# Changing a minibinder against an archaeal 4Fe-4S dicluster protein

The target is a 4Fe-4S dicluster domain-containing protein from a Nitrososphaeria archaeon.

Target sequence: MFNNMVSQFLSMSTWRGVPREIIPWYPTVIDELCNGCQKCFRMCPTKVYEWNEEKSVPIVRDPLKCIVGCSNCANACPTKAIMFPPIEILSSFERF

Starting binder sequence: SNLMYKHHYEQAKQIMQRLPKKSFDKAKEKVKEILRRQGASEESVELADRIMEENREELEAAMAQQ

The two are predicted to dock like this:
Amino acid sequence: MFNNMVSQFLSMSTWRGVPREIIPWYPTVIDELCNGCQKCFRMCPTKVYEWNEEKSVPIVRDPLKCIVGCSNCANACPTKAIMFPPIEILSSFERF
Amino acid sequence: SNLMYKHHYEQAKQIMQRLPKKSFDKAKEKVKEILRRQGASEESVELADRIMEENREELEAAMAQQ
Repeated sequence: MFNNMVSQFLSMSTWRGVPREIIPWYPTVIDELCNGCQKCFRMCPTKVYEWNEEKSVPIVRDPLKCIVGCSNCANACPTKAIMFPPIEILSSFERF
Repeated sequence: SNLMYKHHYEQAKQIMQRLPKKSFDKAKEKVKEILRRQGASEESVELADRIMEENREELEAAMAQQ
């Protein structure tokens, strides 16, 4: 029990001391705008996406793996199909 | 919370402004579909629905500016 609790504590992801799971920083994909290029899926360093072969669009499979503050996939998307919240929301979470 | 309320509102507005021209009701249903594809719980989808309805006139005006 003690080792289990310690392992859970040490594996908890945080951003500036805030639990990652309460921060809604992850991509939203508007699949109607997607052209199927796979750039987002291939470039993501933390593998947030899985690829939907049937529809040729990304699936946001692991949103909490998204690096808080990173929007590189949205910047690279040629059809602007990927959205992130305004960066300013992050200041609201620093007070937890 | 007010923070989650604002998040859902801004997300919906940005999606609606990017969609091809649709009625509010059709745009709302598309937003909910997108959220479900991202793995949102039905509770989150229903909250988003409520927020979109509570702000219908503002969202309709935002859609018309596109």

Every structure and outcome here is computed, and none has been measured.

Candidate 1. The mutation Arg18→Tyr, in the binder's first helix, scores below the starting design, which remains the baseline. Arg18 lies against the target's Ile30 and Met83 and hydrogen-bonds to the backbone of its Lys80. With tyrosine, the binder cannot be placed reliably on the target. A rigid ring probably cannot copy arginine's pairing of a flexible, greasy stem with a hydrogen-bonding tip.

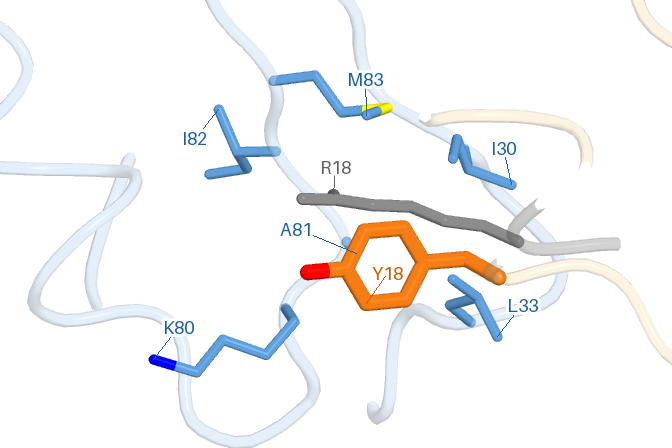
Arg18→Tyr near target Ile30, Lys80 and Met83, with the old side chain in gray, the new one in orange and the target's residues in blue. Each close-up shows one of several predicted models, with close polar atoms joined by dashes; some don't hold up in repeat predictions, and the text doesn't count them.

Candidate 2. His7→Phe, also in the first helix, is superior by the score and becomes the baseline. Histidine rests on the target's Pro24 alone, whereas phenylalanine reaches Pro85 and Ile89 as well. This patch is hydrophobic, and proline rings stack well against aromatic faces, so a fully nonpolar ring plausibly suits it better. The gain comes despite binder Leu3 losing touch with target Phe93.

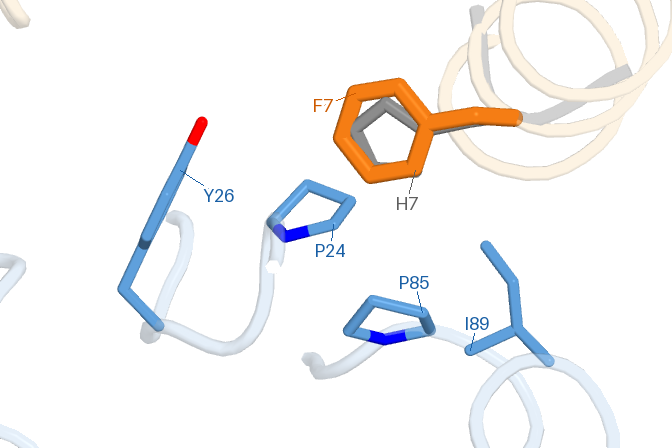
His7→Phe among target Pro24, Tyr26, Pro85 and Ile89.

Candidate 3. With Phe24→Tyr in its second helix, the binder scores above the baseline, and the mutation is kept. Neither ring makes a lasting contact with the target. Elsewhere, binder Leu3 regains target Phe93, and binder Pro20 settles against target Leu33. The added hydroxyl may shift how the binder sits, but any such effect is indirect.

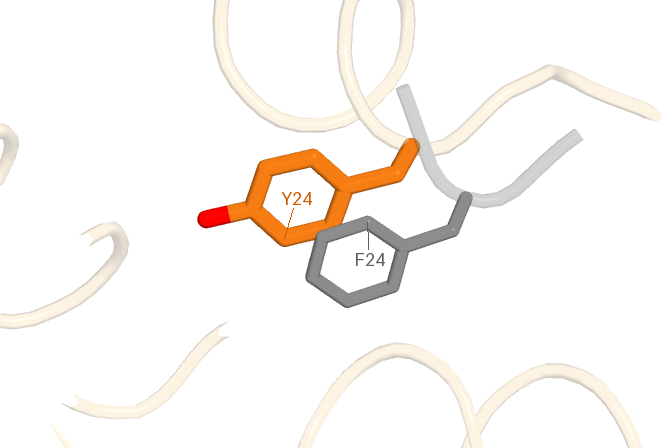
Phe24→Tyr, with no target residue close enough to be drawn.

Candidate 4. Phe7→Ala is far inferior by the score and is dropped. The ring covers the target's Pro24, Pro85 and Ile89, while alanine's methyl group holds none of them. Binder Pro20 also leaves target Leu33. Together with candidate 2, this suggests that covering the patch supplies much of the predicted binding.

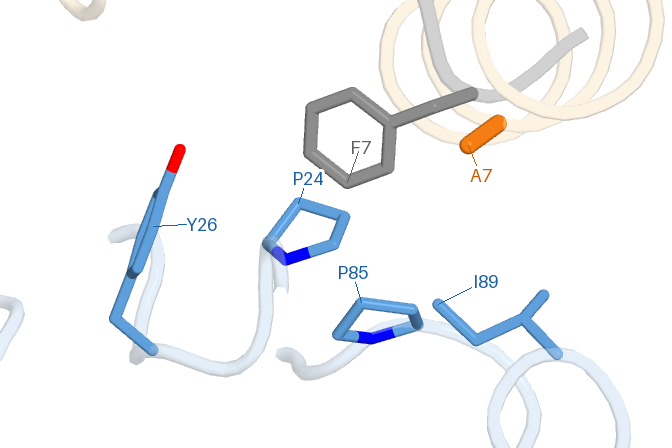
Phe7→Ala beside target Pro24, Tyr26, Pro85 and Ile89.

Candidate 5. Glu57→Ala, in the binder's third helix, scores below the baseline and is not kept. Neither residue engages the target, yet binder Gln38 loses its hydrogen bond to target Thr28, and binder Pro20 parts from target Leu33. The contacts do not show why a change away from the interface has these effects.

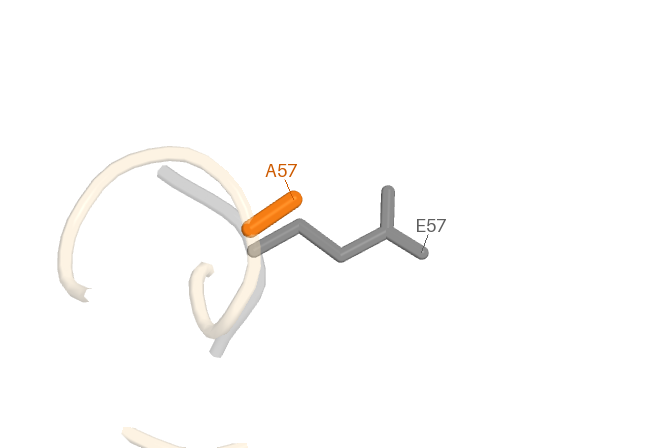
Glu57→Ala, with no target residue within drawing range.

Candidate 6. Gln11→Arg, in the first helix, scores about level with the baseline, which stands. Glutamine hydrogen-bonds to the target's Thr28, while the longer arginine only grazes Tyr26, Thr28 and Met83. Binder Leu3 trades target Ser92 for Ile89, and two other links disappear: binder Pro20 with target Leu33, and the salt bridge from binder Lys22 to target Glu32. The even result suggests that the glutamine's hydrogen bond is dispensable.

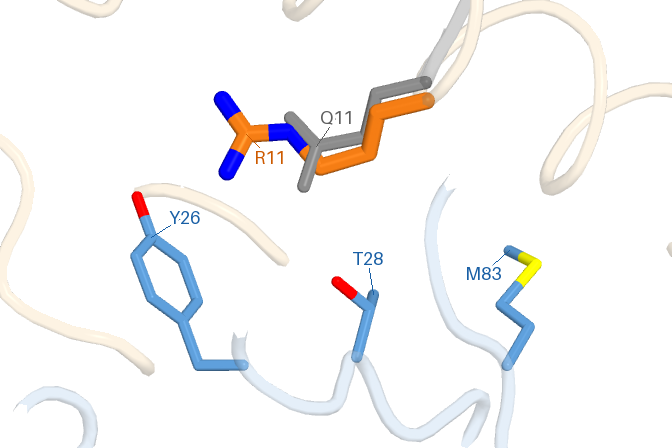
Gln11→Arg next to target Tyr26, Thr28 and Met83.

Candidate 7. Lys13→Arg, a swap in the first helix that preserves the positive charge, is inferior by the score and is set aside. Neither side chain has a steady partner on the target. Around it, binder Leu3 and Glu10 pick up target Ile89 and Pro86 respectively, and binder Ile15 moves from target Thr28 to Ile30. The binder's Pro20 contact and Lys22 salt bridge are lost. These mixed shifts give no clear cause for the decline.

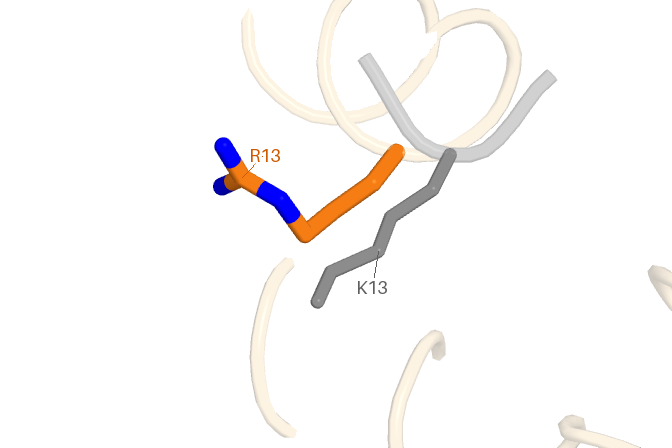
Lys13→Arg, with no target residue near enough to appear.

Candidate 8. Gln38→Trp, in the second helix, scores far below the baseline and is discarded. Glutamine nestles against the target's Thr28 and hydrogen-bonds to it, but the tryptophan variant has no dependable predicted placement. The large indole probably cannot fit where a slim amide does, and it offers a hydrogen-bond donor without the amide's acceptor.

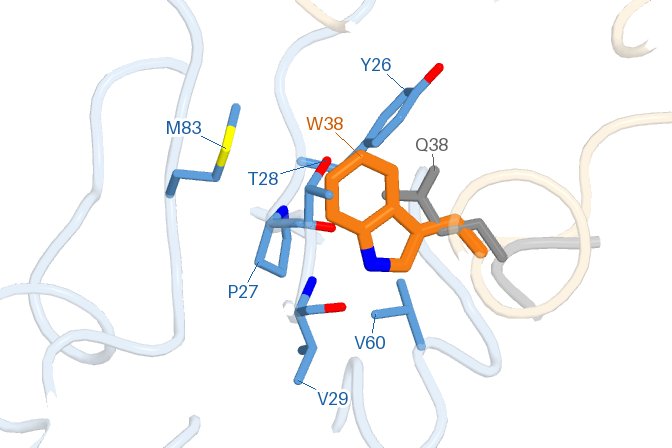
Gln38→Trp, with the variant laid onto the earlier design's pose, near target Thr28, Val29 and Val60.

Candidate 9. Gln11→Arg and Lys13→Arg in the first helix, joined by the loop mutations Lys21→Glu and Ala40→Glu, score above the baseline, and all four are carried forward. Arg11 now leans on the target's Thr28 in place of glutamine's hydrogen bond. Glu40 brushes target Tyr26, where alanine made no contact, and positions 13 and 21 stay clear of the target.

Along the first helix, binder Leu3 exchanges target Ser92 for Ile89, Met4 gains target Pro24, and Glu10 gains target Pro86. Binder Ile15 and Pro20 give up target Thr28 and Leu33 respectively. Neither arginine helps when tried alone, so the benefit may come from the glutamates or from the combination, and no single mutation can be credited.

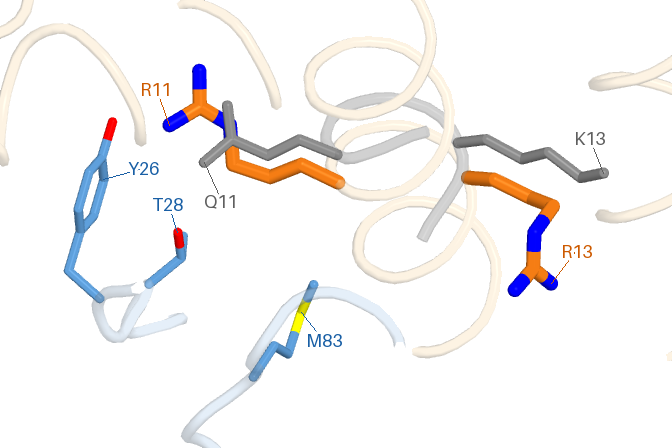
Gln11→Arg and Lys13→Arg, shown with target Tyr26, Thr28 and Met83.

Candidate 10. The second-helix mutation Glu33→Ala is superior by the score and gives a new baseline. Binder Glu33 sits close to the target's Glu32, one negative charge facing another. Alanine makes no contact, so relief of that repulsion is a likely reason for the gain.

Binder Gln38 also resettles. It gives up packing on target Thr28 and a hydrogen bond to the Val29 backbone, and instead lies against Val29 and Ile59 and bonds to the Pro58 backbone. Binder Arg37 stops packing against target Asp31.

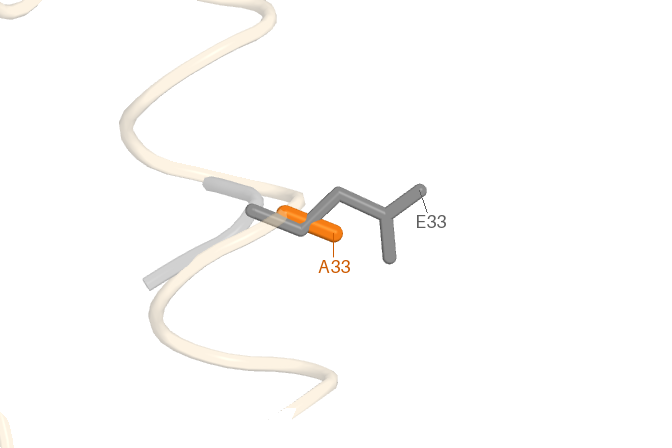
Glu33→Ala, with no target residue drawn because none is close enough.

Candidate 11. Gln14→Met, in the first helix, leaves the score essentially unchanged and is not adopted. Glutamine rests on the target's Met83 and hydrogen-bonds to the Phe84 backbone. Methionine keeps the Met83 contact and adds Pro86, but lacks the amide that makes the bond. The extra hydrophobic contact seems to roughly repay the lost polar one.

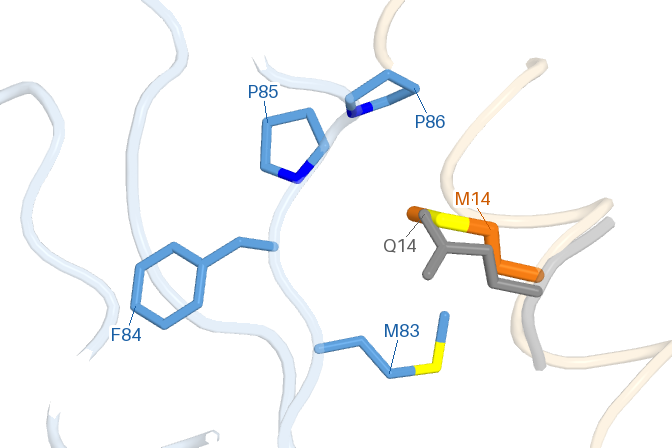
Gln14→Met alongside target Met83, Phe84, Pro85 and Pro86.

Candidate 12. Ile15→Val, one position along, scores below the baseline, so isoleucine stays. Isoleucine sits on the target's Ile30, and valine, though a carbon smaller, touches both Ile30 and Met83. However, binder Lys30 loses its salt bridge to target Glu32. Binder Gln38 also slips from its hold on target Val29 and Pro58 to bond with the backbone of Pro27 and Val29, while binder Arg37 packs on target Asp31 again. The shorter side chain may seat the binder less favorably, which shows that touching more residues need not help.

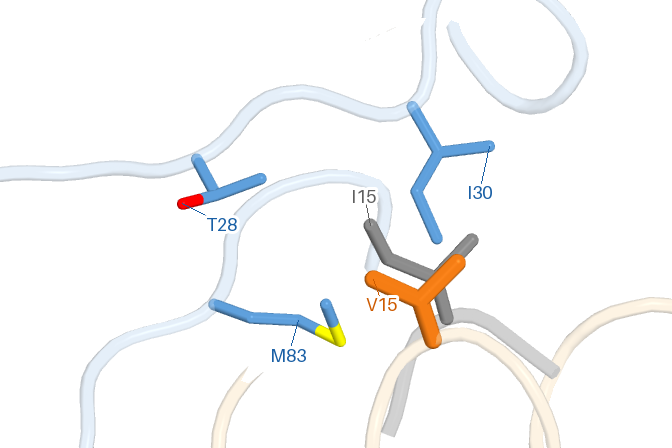
Ile15→Val facing target Thr28, Ile30 and Met83.

Candidate 13. Leu19→Ile, in the loop after the first helix, is on a par with the baseline by the score, and leucine is retained. Both isomers only skim the target's Ile30 and Glu32. Binder Ile34 and Arg37 gain packing against target Glu32 and Asp31 respectively, with no evident benefit. At this fringe of the interface, the position of the side chain's branch appears to matter little.

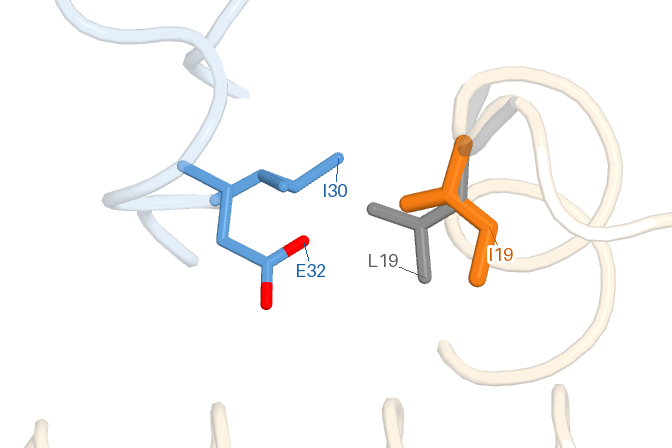
Leu19→Ile near target Ile30 and Glu32.

Candidate 14. Gln14→Asn and Ile15→Met in the first helix, with Leu35→Glu and Gln38→Met in the second, are far inferior by the score, and none is kept. In the baseline, Gln14 engages target Met83 and Phe84, Ile15 covers target Ile30, and Leu35 lightly touches target Thr28. Gln38 hydrogen-bonds to the target backbone at Pro58 and Val60. The variant yields no trustworthy complex. Methionine cannot reproduce the Gln38 bonds, asparagine may fall short of Phe84, and glutamate puts a charge at a formerly nonpolar site, but their effects cannot be separated.

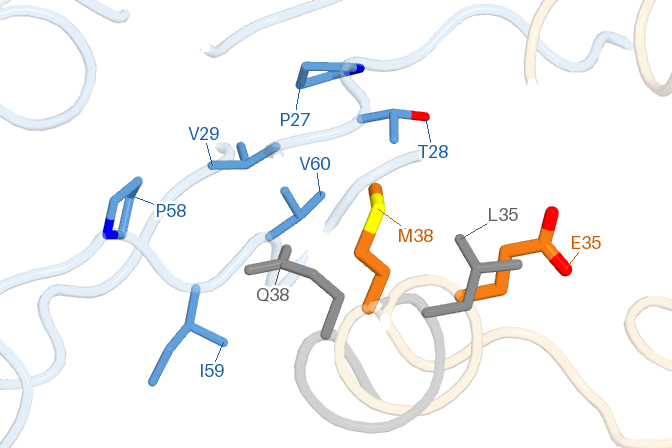
Gln38→Met and Leu35→Glu near target Thr28, Val29, Pro58, Ile59 and Val60.

Candidate 15. Phe7→Tyr scores below the baseline, which keeps its phenylalanine. That ring now lies on the target's Pro24, Tyr26 and Pro85, and tyrosine exchanges the Tyr26 contact for Ile89. Binder Leu3 and Met4 both lose target Pro24, and binder Arg11 loses target Thr28. New contacts from binder Leu3, Arg37 and Gln38 do not compensate. The hydroxyl may nudge the helix out of place, consistent with this patch preferring a purely hydrocarbon ring.

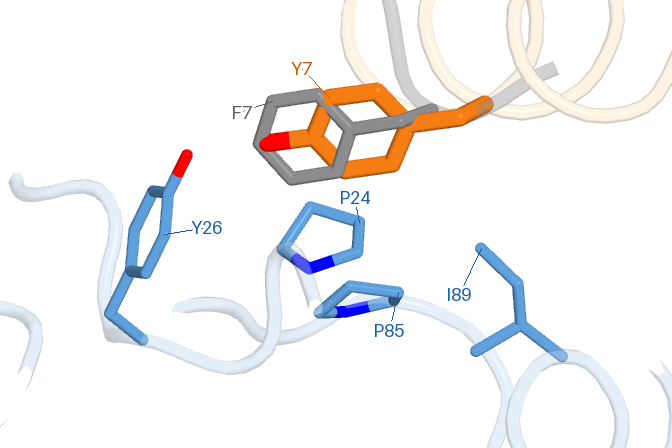
Phe7→Tyr against target Pro24, Tyr26, Pro85 and Ile89.

Candidate 16. Combining Glu10→Gln, Ile15→Asn, Leu19→Val and Gln38→Glu gives a design that scores far below the baseline and is left behind. The original residues contact target Pro86, Ile30, the Ile30–Glu32 edge and the Pro58–Val60 strand respectively, whereas the variant's placement is too uncertain to assign contacts. Asparagine brings a polar group to a hydrophobic spot, and glutamate cannot donate hydrogen bonds to backbone carbonyls as glutamine can. Either could contribute, but this candidate isolates none of its mutations.

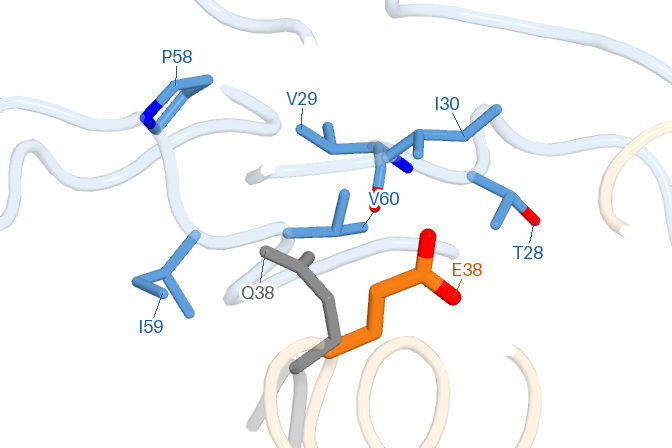
Gln38→Glu, with the variant laid onto the earlier design's pose, near target Val29, Pro58, Ile59 and Val60.

Candidate 17. Gln38→Tyr is far inferior by the score, and the baseline holds. Glutamine fits against the target's Val29 and Ile59 while bonding to the backbone of Pro58 and Val60. With tyrosine, as with tryptophan, the prediction finds no convincing way to dock the binder. The site appears to need a narrow side chain that both donates and accepts hydrogen bonds.

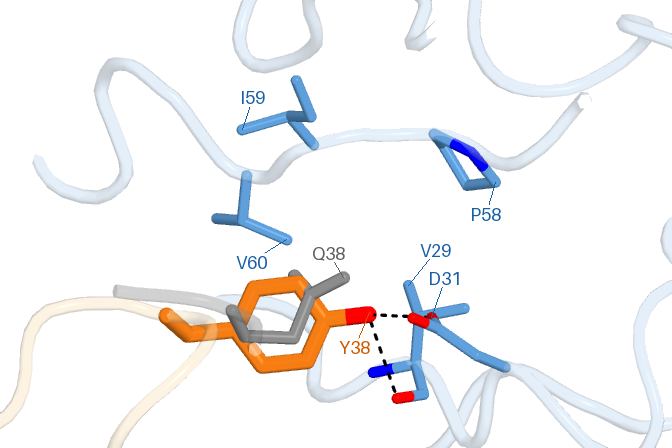
Gln38→Tyr beside target Val29, Asp31, Pro58, Ile59 and Val60.

The best design overall is candidate 10, which scores far above the starting binder and has a confidently predicted interface. It carries His7→Phe, Gln11→Arg, Lys13→Arg, Lys21→Glu, Phe24→Tyr, Glu33→Ala and Ala40→Glu.

Final binder sequence: SNLMYKFHYERARQIMQRLPEKSYDKAKEKVKAILRRQGESEESVELADRIMEENREELEAAMAQQ

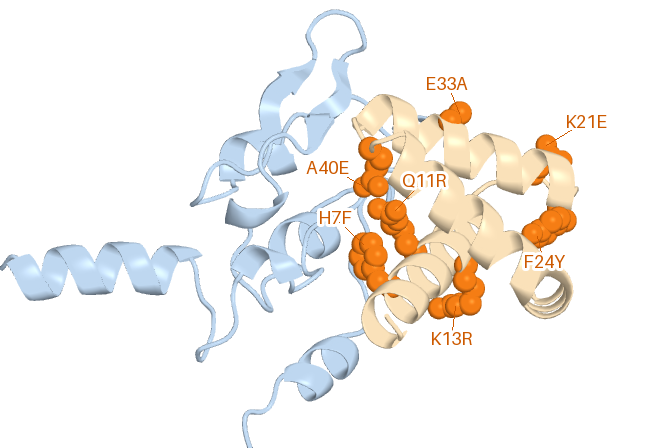
The whole final complex, with the target in pale blue, the binder in pale orange and the side chains that differ from the start as orange spheres.

Against this target, the predictions favor a first helix that covers the hydrophobic surface. Phenylalanine at binder position 7 suits target Pro24, Tyr26 and Pro85, with binder Leu3 and Met4 extending the cover around target Pro24, Ile89 and Phe93. Isoleucine at 15 suits target Ile30, and arginine at 18 packs on target Ile30 and Met83 while bonding to the backbone of Lys80 and Ile82. Binder positions 11, 14 and 19 each tolerate the alternative tried on its own.

On the second helix, the predictions favor glutamine at 38, bonded to the target backbone at Pro58 and Val60, and every candidate that replaces it fares far worse. They also favor an uncharged residue at 33, with binder Lys30 and Arg37 forming salt bridges to the target's acidic Asp31–Glu32 pair. They disfavor a negative charge facing that pair, aromatic rings at 38, tyrosine at 18, a small or polar residue at 7, and shortening Ile15.